Researcher: The surface this antibody Fv covers on its target, a LytTR family transcriptional regulator from a Bacteroidales bacterium, spans helices, strands and loops rich in lysine and arginine.

The target sequence is: MYRVETNTNNQRIAVRTQTGINVLNINTIIYCKGEGRYTFIYLNNNKHIVVSKLLKDIELVLPLDIFYRIHKSYLINLDYVKELNRLKEKTITLKDDTKLKLSCRRQPMFYKKLLTKVTML

The starting Fv is: VH: DVHLQESGPGLVKPSQSLSLTCYVTGYSDAIDEDITWIRQFPGNKLEWMGYIEFSGSAQYNPSLKNRISITRDTSKNQFFLKLNSVTAEDTASYYCAADTFEDDDDDEYWGQGTTLTVSS VL: QIVLTQSPAIMSASPGEKVTLTCSASSTSLFATDYWYQQKPGSSPKLWIYSENPFPSGVPARFSGSGSGTSYSLTISSLEAEDGASYFCHQVTDSGQTFGGGTKLEIK

Structure prediction before any mutation:
Amino acid sequence: MYRVETNTNNQRIAVRTQTGINVLNINTIIYCKGEGRYTFIYLNNNKHIVVSKLLKDIELVLPLDIFYRIHKSYLINLDYVKELNRLKEKTITLKDDTKLKLSCRRQPMFYKKLLTKVTML
Amino acid sequence: DVHLQESGPGLVKPSQSLSLTCYVTGYSDAIDEDITWIRQFPGNKLEWMGYIEFSGSAQYNPSLKNRISITRDTSKNQFFLKLNSVTAEDTASYYCAADTFEDDDDDEYWGQGTTLTVSS
Amino acid sequence: QIVLTQSPAIMSASPGEKVTLTCSASSTSLFATDYWYQQKPGSSPKLWIYSENPFPSGVPARFSGSGSGTSYSLTISSLEAEDGASYFCHQVTDSGQTFGGGTKLEIK
């Protein structure tokens, strides 16, 4: 299937939680963390939402030009990347200062995708 | 433990297409595999052919870009390699390998390989 | 397109010796990740070193990697008889992946 490149930063998703249905604008999502059979969706208001979905299922419904899976446990919004540490233990720092591990095998494609969103000087 | 097995026709005539299947077993539902195809020529040289992420995103060796397709069927944990317009130079042992990208400390899993001969 | 050159193609050494295998890349690449693979006859290649470290799942500590610029090496601090194999350097970049031609290490 051909993916249409559009600005989907205003896209909304609805997620079912234990307390009901939460409607989110995807631009409020900083990153998602998979843990067991649950995914924690961390938002730019210092709160999170817990959903009973695997991280891979969340990955498939979010736009791939905005979100990228950097690790077994982490799906990040590329628009919140602040820093990439190139030392032995590759880590990504997000704008909320969260530090996440970047899997070695994902490093080249992560870099390629990040460069579509920023200009290298 | 993840186990991979390649399956293919063994013999293909020049100008035809080769099609290989990688069967993956022993995985957890929570583990996403990136599958890489590698071939080894007579004389032991290795060539990376391409890979596919769980999401369906693929990257190919530029030397093969016009002839190669890597696809997947996640419902069956099967991965496919198609190489068009083959010549005798495509005779090799073909491997699939999986990286579950758990903590980067886990071993990469390789199939046993399947030999494919291109001969008239 | 990056080319990895390993030389020599065949190397011989005795148990207890320090052995260094080398790999040279035709150019540098930003965020390149370097690997070494070991392959014994009749078996598929096996990930052996990533970056500078032996892979933790059974690779002996006598193996180590190093690299600077376009030059990469795999060092065996004290060779053992079971270390005889072919060793391939491997580089992963944002544009693709490349293997070196390999060095066959023979035990005297």

Numbering runs sequentially along each chain. Where does the antibody sit?

Modeller: The heavy-chain loops reach target K56, R69, K72, R105 and R106, while the light-chain loops cover target L84, R86, K88, P108 and Y111. Every structure and binding effect here is predicted by computation, not measured. Each design is compared with the parent, the best one so far.

Researcher: What comes of heavy-chain S to V at position 57 with D to M at position 104?

Modeller: That design is inferior by the score. In CDR-H2, V57 loses the serine's faint contact with target L64, and in CDR-H3, M104 only grazes target K101, as the aspartate does. The pose shifts, and heavy-chain E53 loses its hydrogen bond to target Y68, which may matter more than either local change.

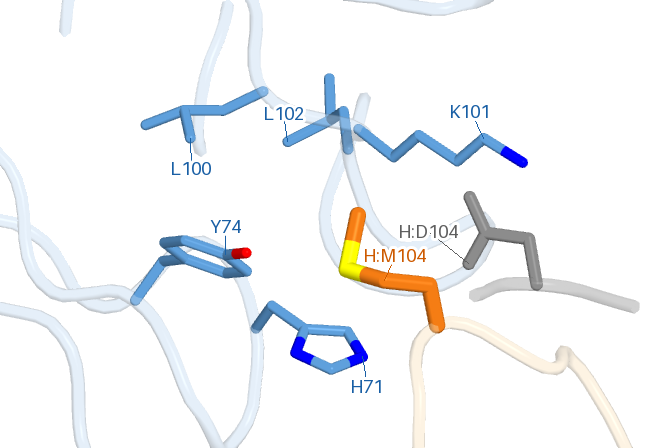
Heavy-chain D to M at position 104 near target K101, with the old binder laid onto the new pose, the old side chain gray, the new one orange and target residues blue. Throughout, dashed lines are the polar contacts of just the one model drawn; the text goes by what most predictions agree on, which may be fewer bonds.

Researcher: And heavy-chain Q to L at position 59 with F to Y at position 101?

Modeller: This is expected to be a far stronger binder, and it becomes the parent. In CDR-H2, L59 keeps the contact with target M109 and adds P108, a nonpolar patch suited to leucine. In CDR-H3, F101 lies against target R69, H71, K72, S103 and R106; the tyrosine keeps the K72 packing and hydrogen-bonds to R106. Either swap could account for the gain.

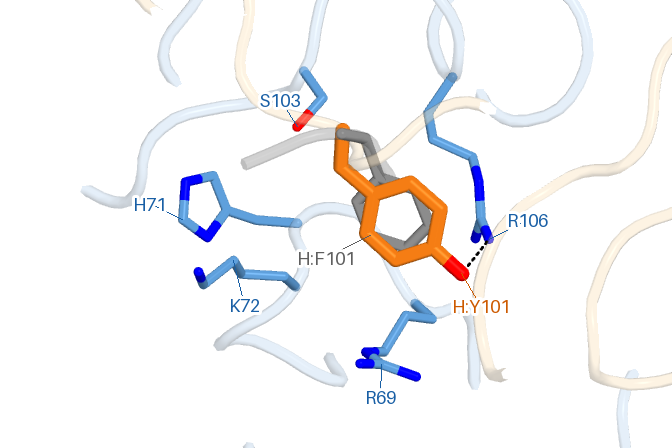
Heavy-chain F to Y at position 101 among target H71, K72 and R106.

Researcher: What about light-chain V to A at position 92 and Q to W at position 97?

Modeller: The prediction is a weaker binder. Both sit in CDR-L3. The tryptophan rests against target R105, which the glutamine hardly reaches, but alanine gives up most of valine's contact with target R105 and P108. That loss may outweigh what the ring adds.

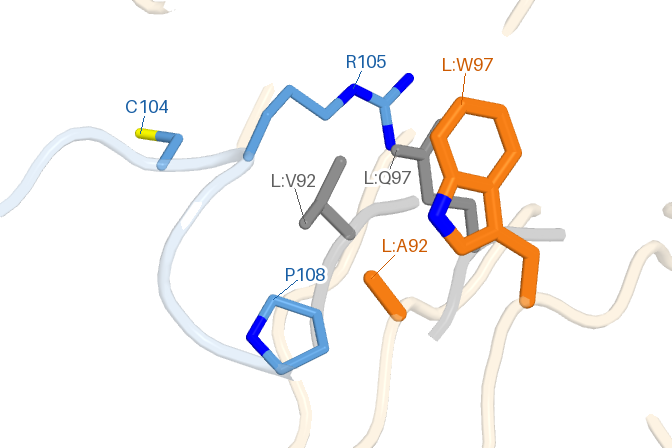
Light-chain V to A at position 92 and Q to W at position 97 beside target R105 and P108.

Researcher: How does light-chain N to S at position 53 fare with D to Y at position 94?

Modeller: By the score, it is inferior. Light-chain position 53 has no lasting target contact either way, and light-chain Y94 lies on target Y111 just as the aspartate does. Elsewhere, the parent's salt bridge from heavy-chain D104 to target K101 disappears, so the cost may be indirect.

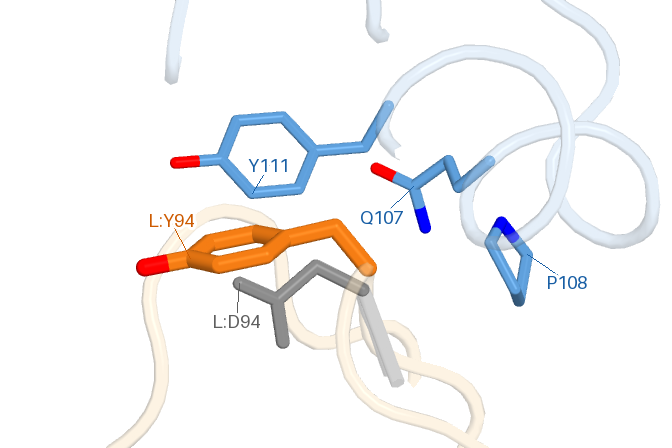
Light-chain D to Y at position 94 beside target Y111.

Researcher: Take heavy-chain D to E at position 32 and S to E at position 55.

Modeller: Predicted binding is about the same, so the parent stays. In CDR-H1, E32 preserves the salt bridge to target R69. Heavy-chain E55 trades the serine's contact with target L64 for a salt bridge to R106, but also approaches the target's acidic E59. Attraction and repulsion may cancel.

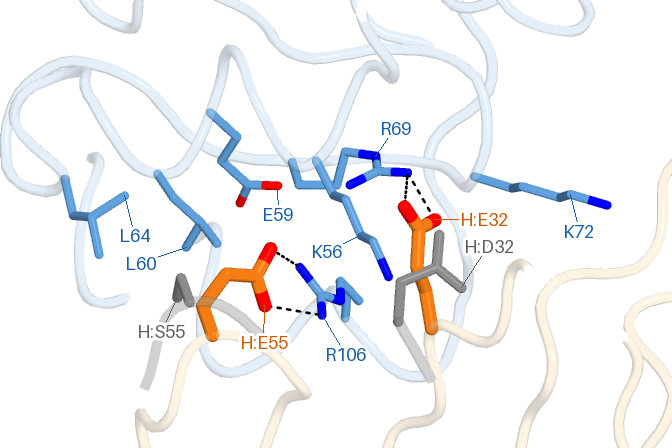
Heavy-chain S to E at position 55 and D to E at position 32 near target E59, R69 and R106.

Researcher: What happens with D to N at both heavy-chain position 29 and light-chain position 94?

Modeller: The design is level by the score and is not kept. Heavy-chain N29 brushes target K56, where the parent's aspartate has no stable contact. Light-chain N94 stays on target Y111 and adds a hydrogen bond to Q107. Neither negative charge seems essential.

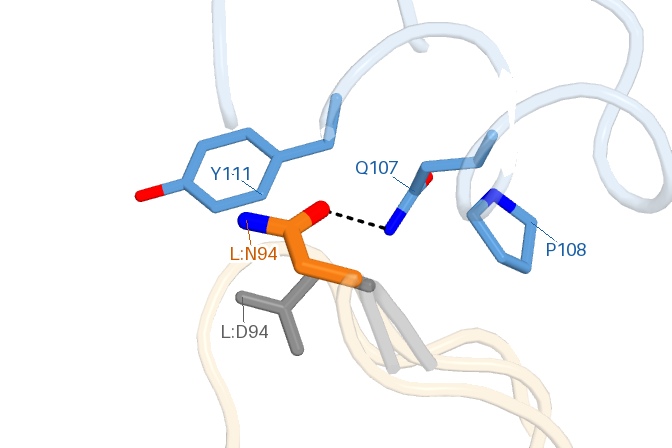
Light-chain D to N at position 94 with target Q107 and Y111.

Researcher: And heavy-chain Y to W at position 51 with F to H at position 54?

Modeller: Expected binding is essentially unchanged, and the parent stands. Heavy-chain W51 settles against target M109, which the tyrosine only skims, while heavy-chain H54 covers target K56 and L60 as phenylalanine does. These CDR-H2 sites appear to tolerate other rings.

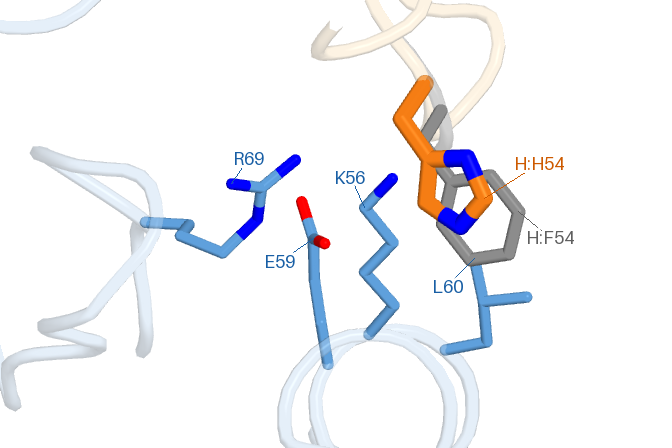
Heavy-chain F to H at position 54 beside target K56 and L60.

Researcher: What of heavy-chain E to D at position 53 with light-chain D to L at position 94?

Modeller: It is expected to be a weaker binder. Heavy-chain E53 hydrogen-bonds to target Y68, forms a salt bridge with R106 and lies against M109. Aspartate has the same charge but is one carbon shorter, and it loses those interactions. Light-chain L94 still meets target Y111, so lost reach is the likelier cause.

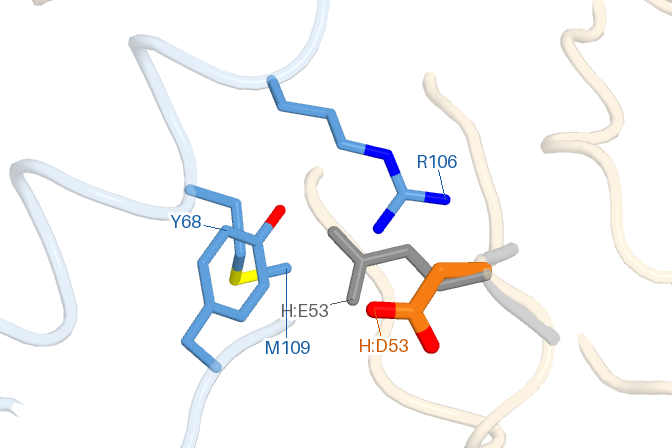
Heavy-chain E to D at position 53 with target Y68, R106 and M109.

Researcher: How about heavy-chain D to Y at position 104 and light-chain Y to V at position 50?

Modeller: It roughly ties with the parent by the score, and neither swap is kept. The light-chain framework valine drops a marginal contact with target C104. Heavy-chain Y104 loses the salt bridge to target K101, but heavy-chain D103 takes it over, which may explain the tie.

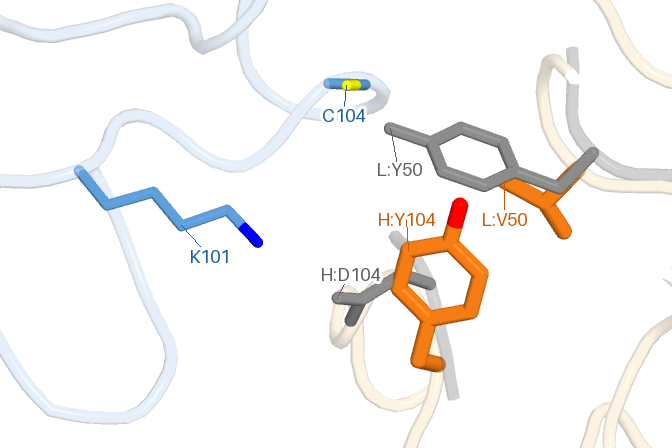
Heavy-chain D to Y at position 104 and light-chain Y to V at position 50 near target K101 and C104.

Researcher: Suppose heavy-chain E to D at position 53 comes with S to F at position 55.

Modeller: That is far inferior by the score. No reliable pose emerges, so the new contacts cannot be read. In the parent, these positions meet target Y68, R106, M109 and L64. Shortening the acid while adding a bulky ring nearby plausibly spoils that fit.

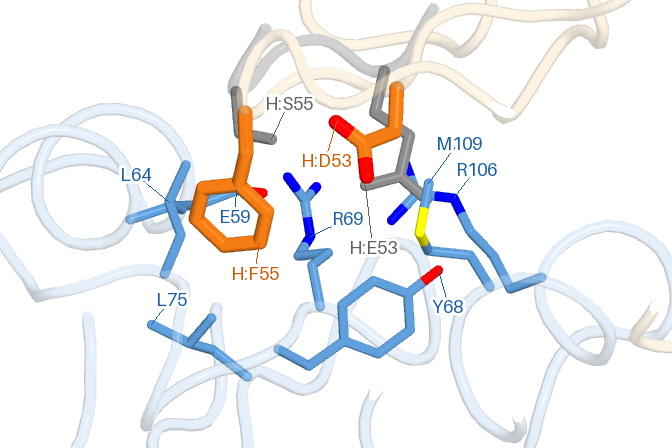
Heavy-chain S to F at position 55 and E to D at position 53, laid onto the parent's pose near target L64, Y68 and R106.

Researcher: What about heavy-chain Y to V at position 101 with light-chain T to H at position 93?

Modeller: The design is superior by the score, and both swaps pass into the new parent. Heavy-chain V101 gives up the tyrosine's hydrogen bond to target R106 but nestles against H71 and R106, and its backbone hydrogen-bonds to target S103 and the backbone of K72. Heavy-chain E102 also gains a backbone hydrogen bond to target S103. The smaller side chain may let CDR-H3 lie closer. Light-chain position 93 only grazes target Q107 and P108 before and after, though its contribution cannot be separated.

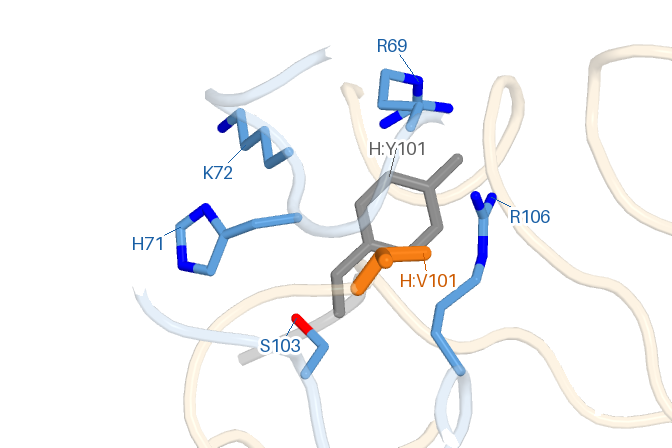
Heavy-chain Y to V at position 101 among target H71, K72, S103 and R106.

Researcher: And heavy-chain L to I at position 59 with light-chain D to Y at position 94?

Modeller: A much weaker binder is expected. Heavy-chain I59 leaves target P108 for M109 and K112, while light-chain Y94 spreads from target Y111 onto P108, K112 and L115. Meanwhile heavy-chain V101 loses its bond to target S103, and light-chain E52 its salt bridge to target K88. The extra packing seems to come at the expense of polar contacts elsewhere.

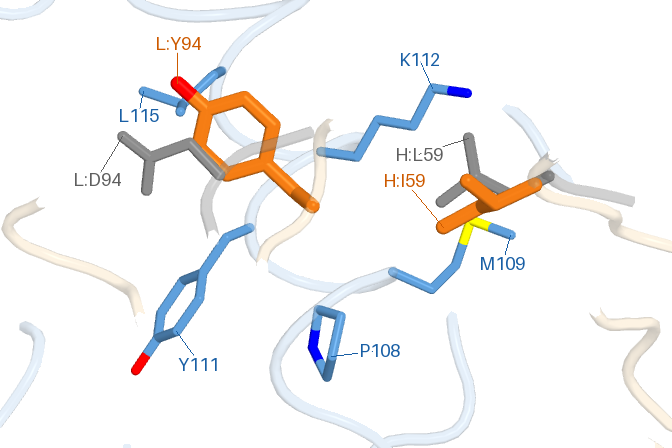
Light-chain D to Y at position 94 and heavy-chain L to I at position 59 near target P108, Y111 and K112, with the old binder laid onto the new pose.

Researcher: How does heavy-chain E to D at position 53 do alongside light-chain Q to W at position 97?

Modeller: By the score, it is far inferior. The tryptophan again makes fuller contact with target R105, and the aspartate again loses the bonds to target Y68 and R106. Heavy-chain V101 also loses both backbone hydrogen bonds, suggesting that the disturbance extends to CDR-H3.

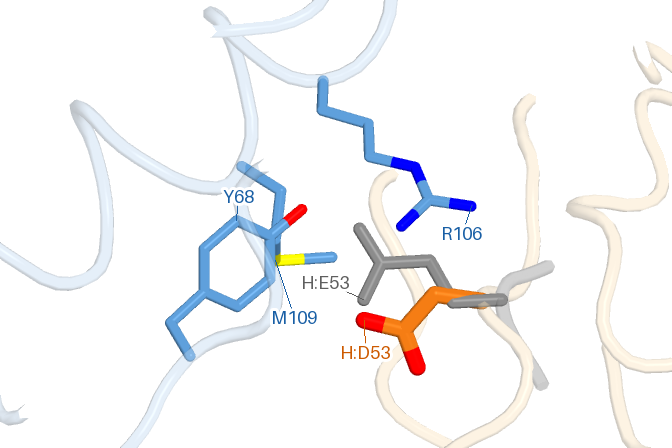
Heavy-chain E to D at position 53 near target Y68, R106 and M109.

Researcher: Consider heavy-chain D to L at position 34 and S to Y at position 55.

Modeller: This is expected to be a far weaker binder. In CDR-H1, D34 forms a salt bridge with target R106; leucine cannot, and leans on target R105 instead. Heavy-chain Y55 leaves target L64 for K56, E59 and L60, while heavy-chain F54 loses its hold on K56 and L60. Both the missing charge and the competing ring could hurt.

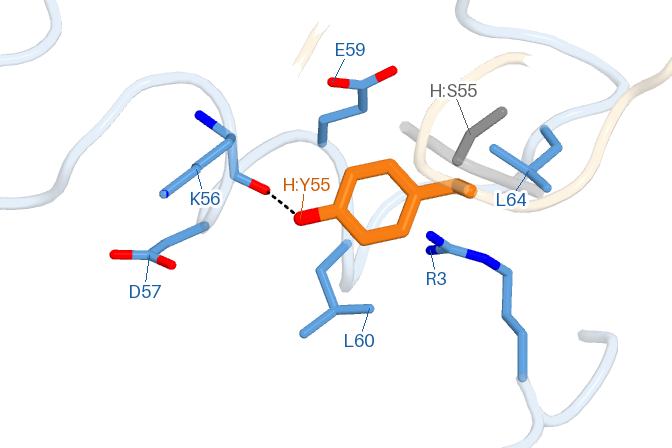
Heavy-chain S to Y at position 55 near target K56, E59, L60 and L64.

Researcher: What comes of heavy-chain Y to R at position 51 with E to D at position 102?

Modeller: The pair is far inferior by the score. Arginine replaces a loosely contacting ring with a positive charge beside target R105. Heavy-chain D102 loses the glutamate's salt bridge to target K72 and backbone bond to S103, and heavy-chain E53 separates from target R106. Repulsion and shorter reach are both plausible causes.

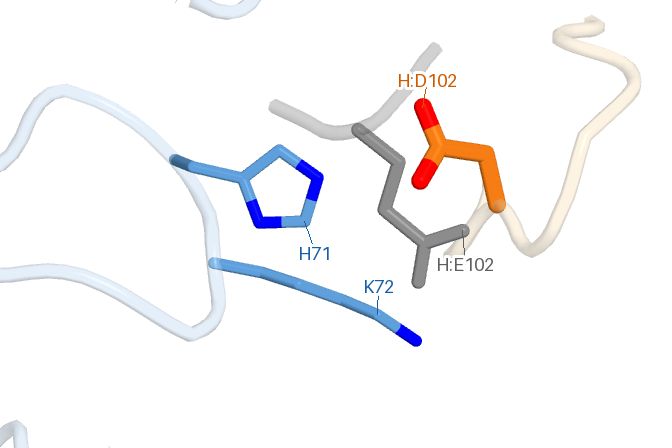
Heavy-chain E to D at position 102 near target H71 and K72, with the old binder laid onto the new pose.

Researcher: And heavy-chain D to G at position 34 with light-chain D to R at position 94?

Modeller: The prediction is a much weaker binder. Light-chain R94 stays on target Y111 and adds a hydrogen bond to it, but glycine removes a salt bridge to target R106, and heavy-chain E53 loses its own. Depriving that arginine of both partners probably outweighs the new bond.

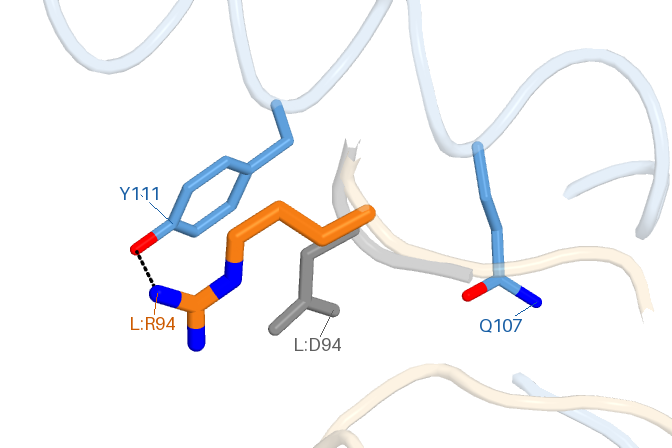
Light-chain D to R at position 94 beside target Q107 and Y111.

Researcher: Which design is best overall?

Modeller: The one carrying heavy-chain L59 and V101 with light-chain H93, which has a confidently modelled interface and is expected to be a far stronger binder than the starting Fv.

Its sequence is: VH: DVHLQESGPGLVKPSQSLSLTCYVTGYSDAIDEDITWIRQFPGNKLEWMGYIEFSGSALYNPSLKNRISITRDTSKNQFFLKLNSVTAEDTASYYCAADTVEDDDDDEYWGQGTTLTVSS VL: QIVLTQSPAIMSASPGEKVTLTCSASSTSLFATDYWYQQKPGSSPKLWIYSENPFPSGVPARFSGSGSGTSYSLTISSLEAEDGASYFCHQVHDSGQTFGGGTKLEIK

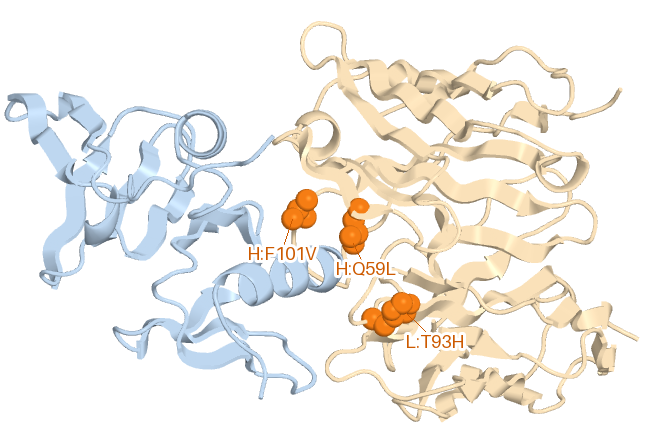
The whole final complex, with the target pale blue, the binder pale orange and side chains that differ from the start as orange spheres.

Researcher: So what does this target want from a binder?

Modeller: The predictions favor acids that reach its basic residues: heavy-chain D34 and E53 for target R106, heavy-chain D99 and E108 for target R105, heavy-chain E102 for target K72, and light-chain E52 for target K88. They also favor modest nonpolar side chains, with heavy-chain L59 and light-chain V92 on target P108, and valine at heavy-chain position 101, where the backbone makes the hydrogen bonds. A ring suits heavy-chain position 54, and a small polar residue suits light-chain position 94.

Because the swaps come in pairs, individual blame is inferred. Still, the predictions argue against shortening heavy-chain E53 or E102, removing the charge of heavy-chain D34, adding large side chains at light-chain position 94 or rings at heavy-chain position 55, and placing a positive charge beside target R105.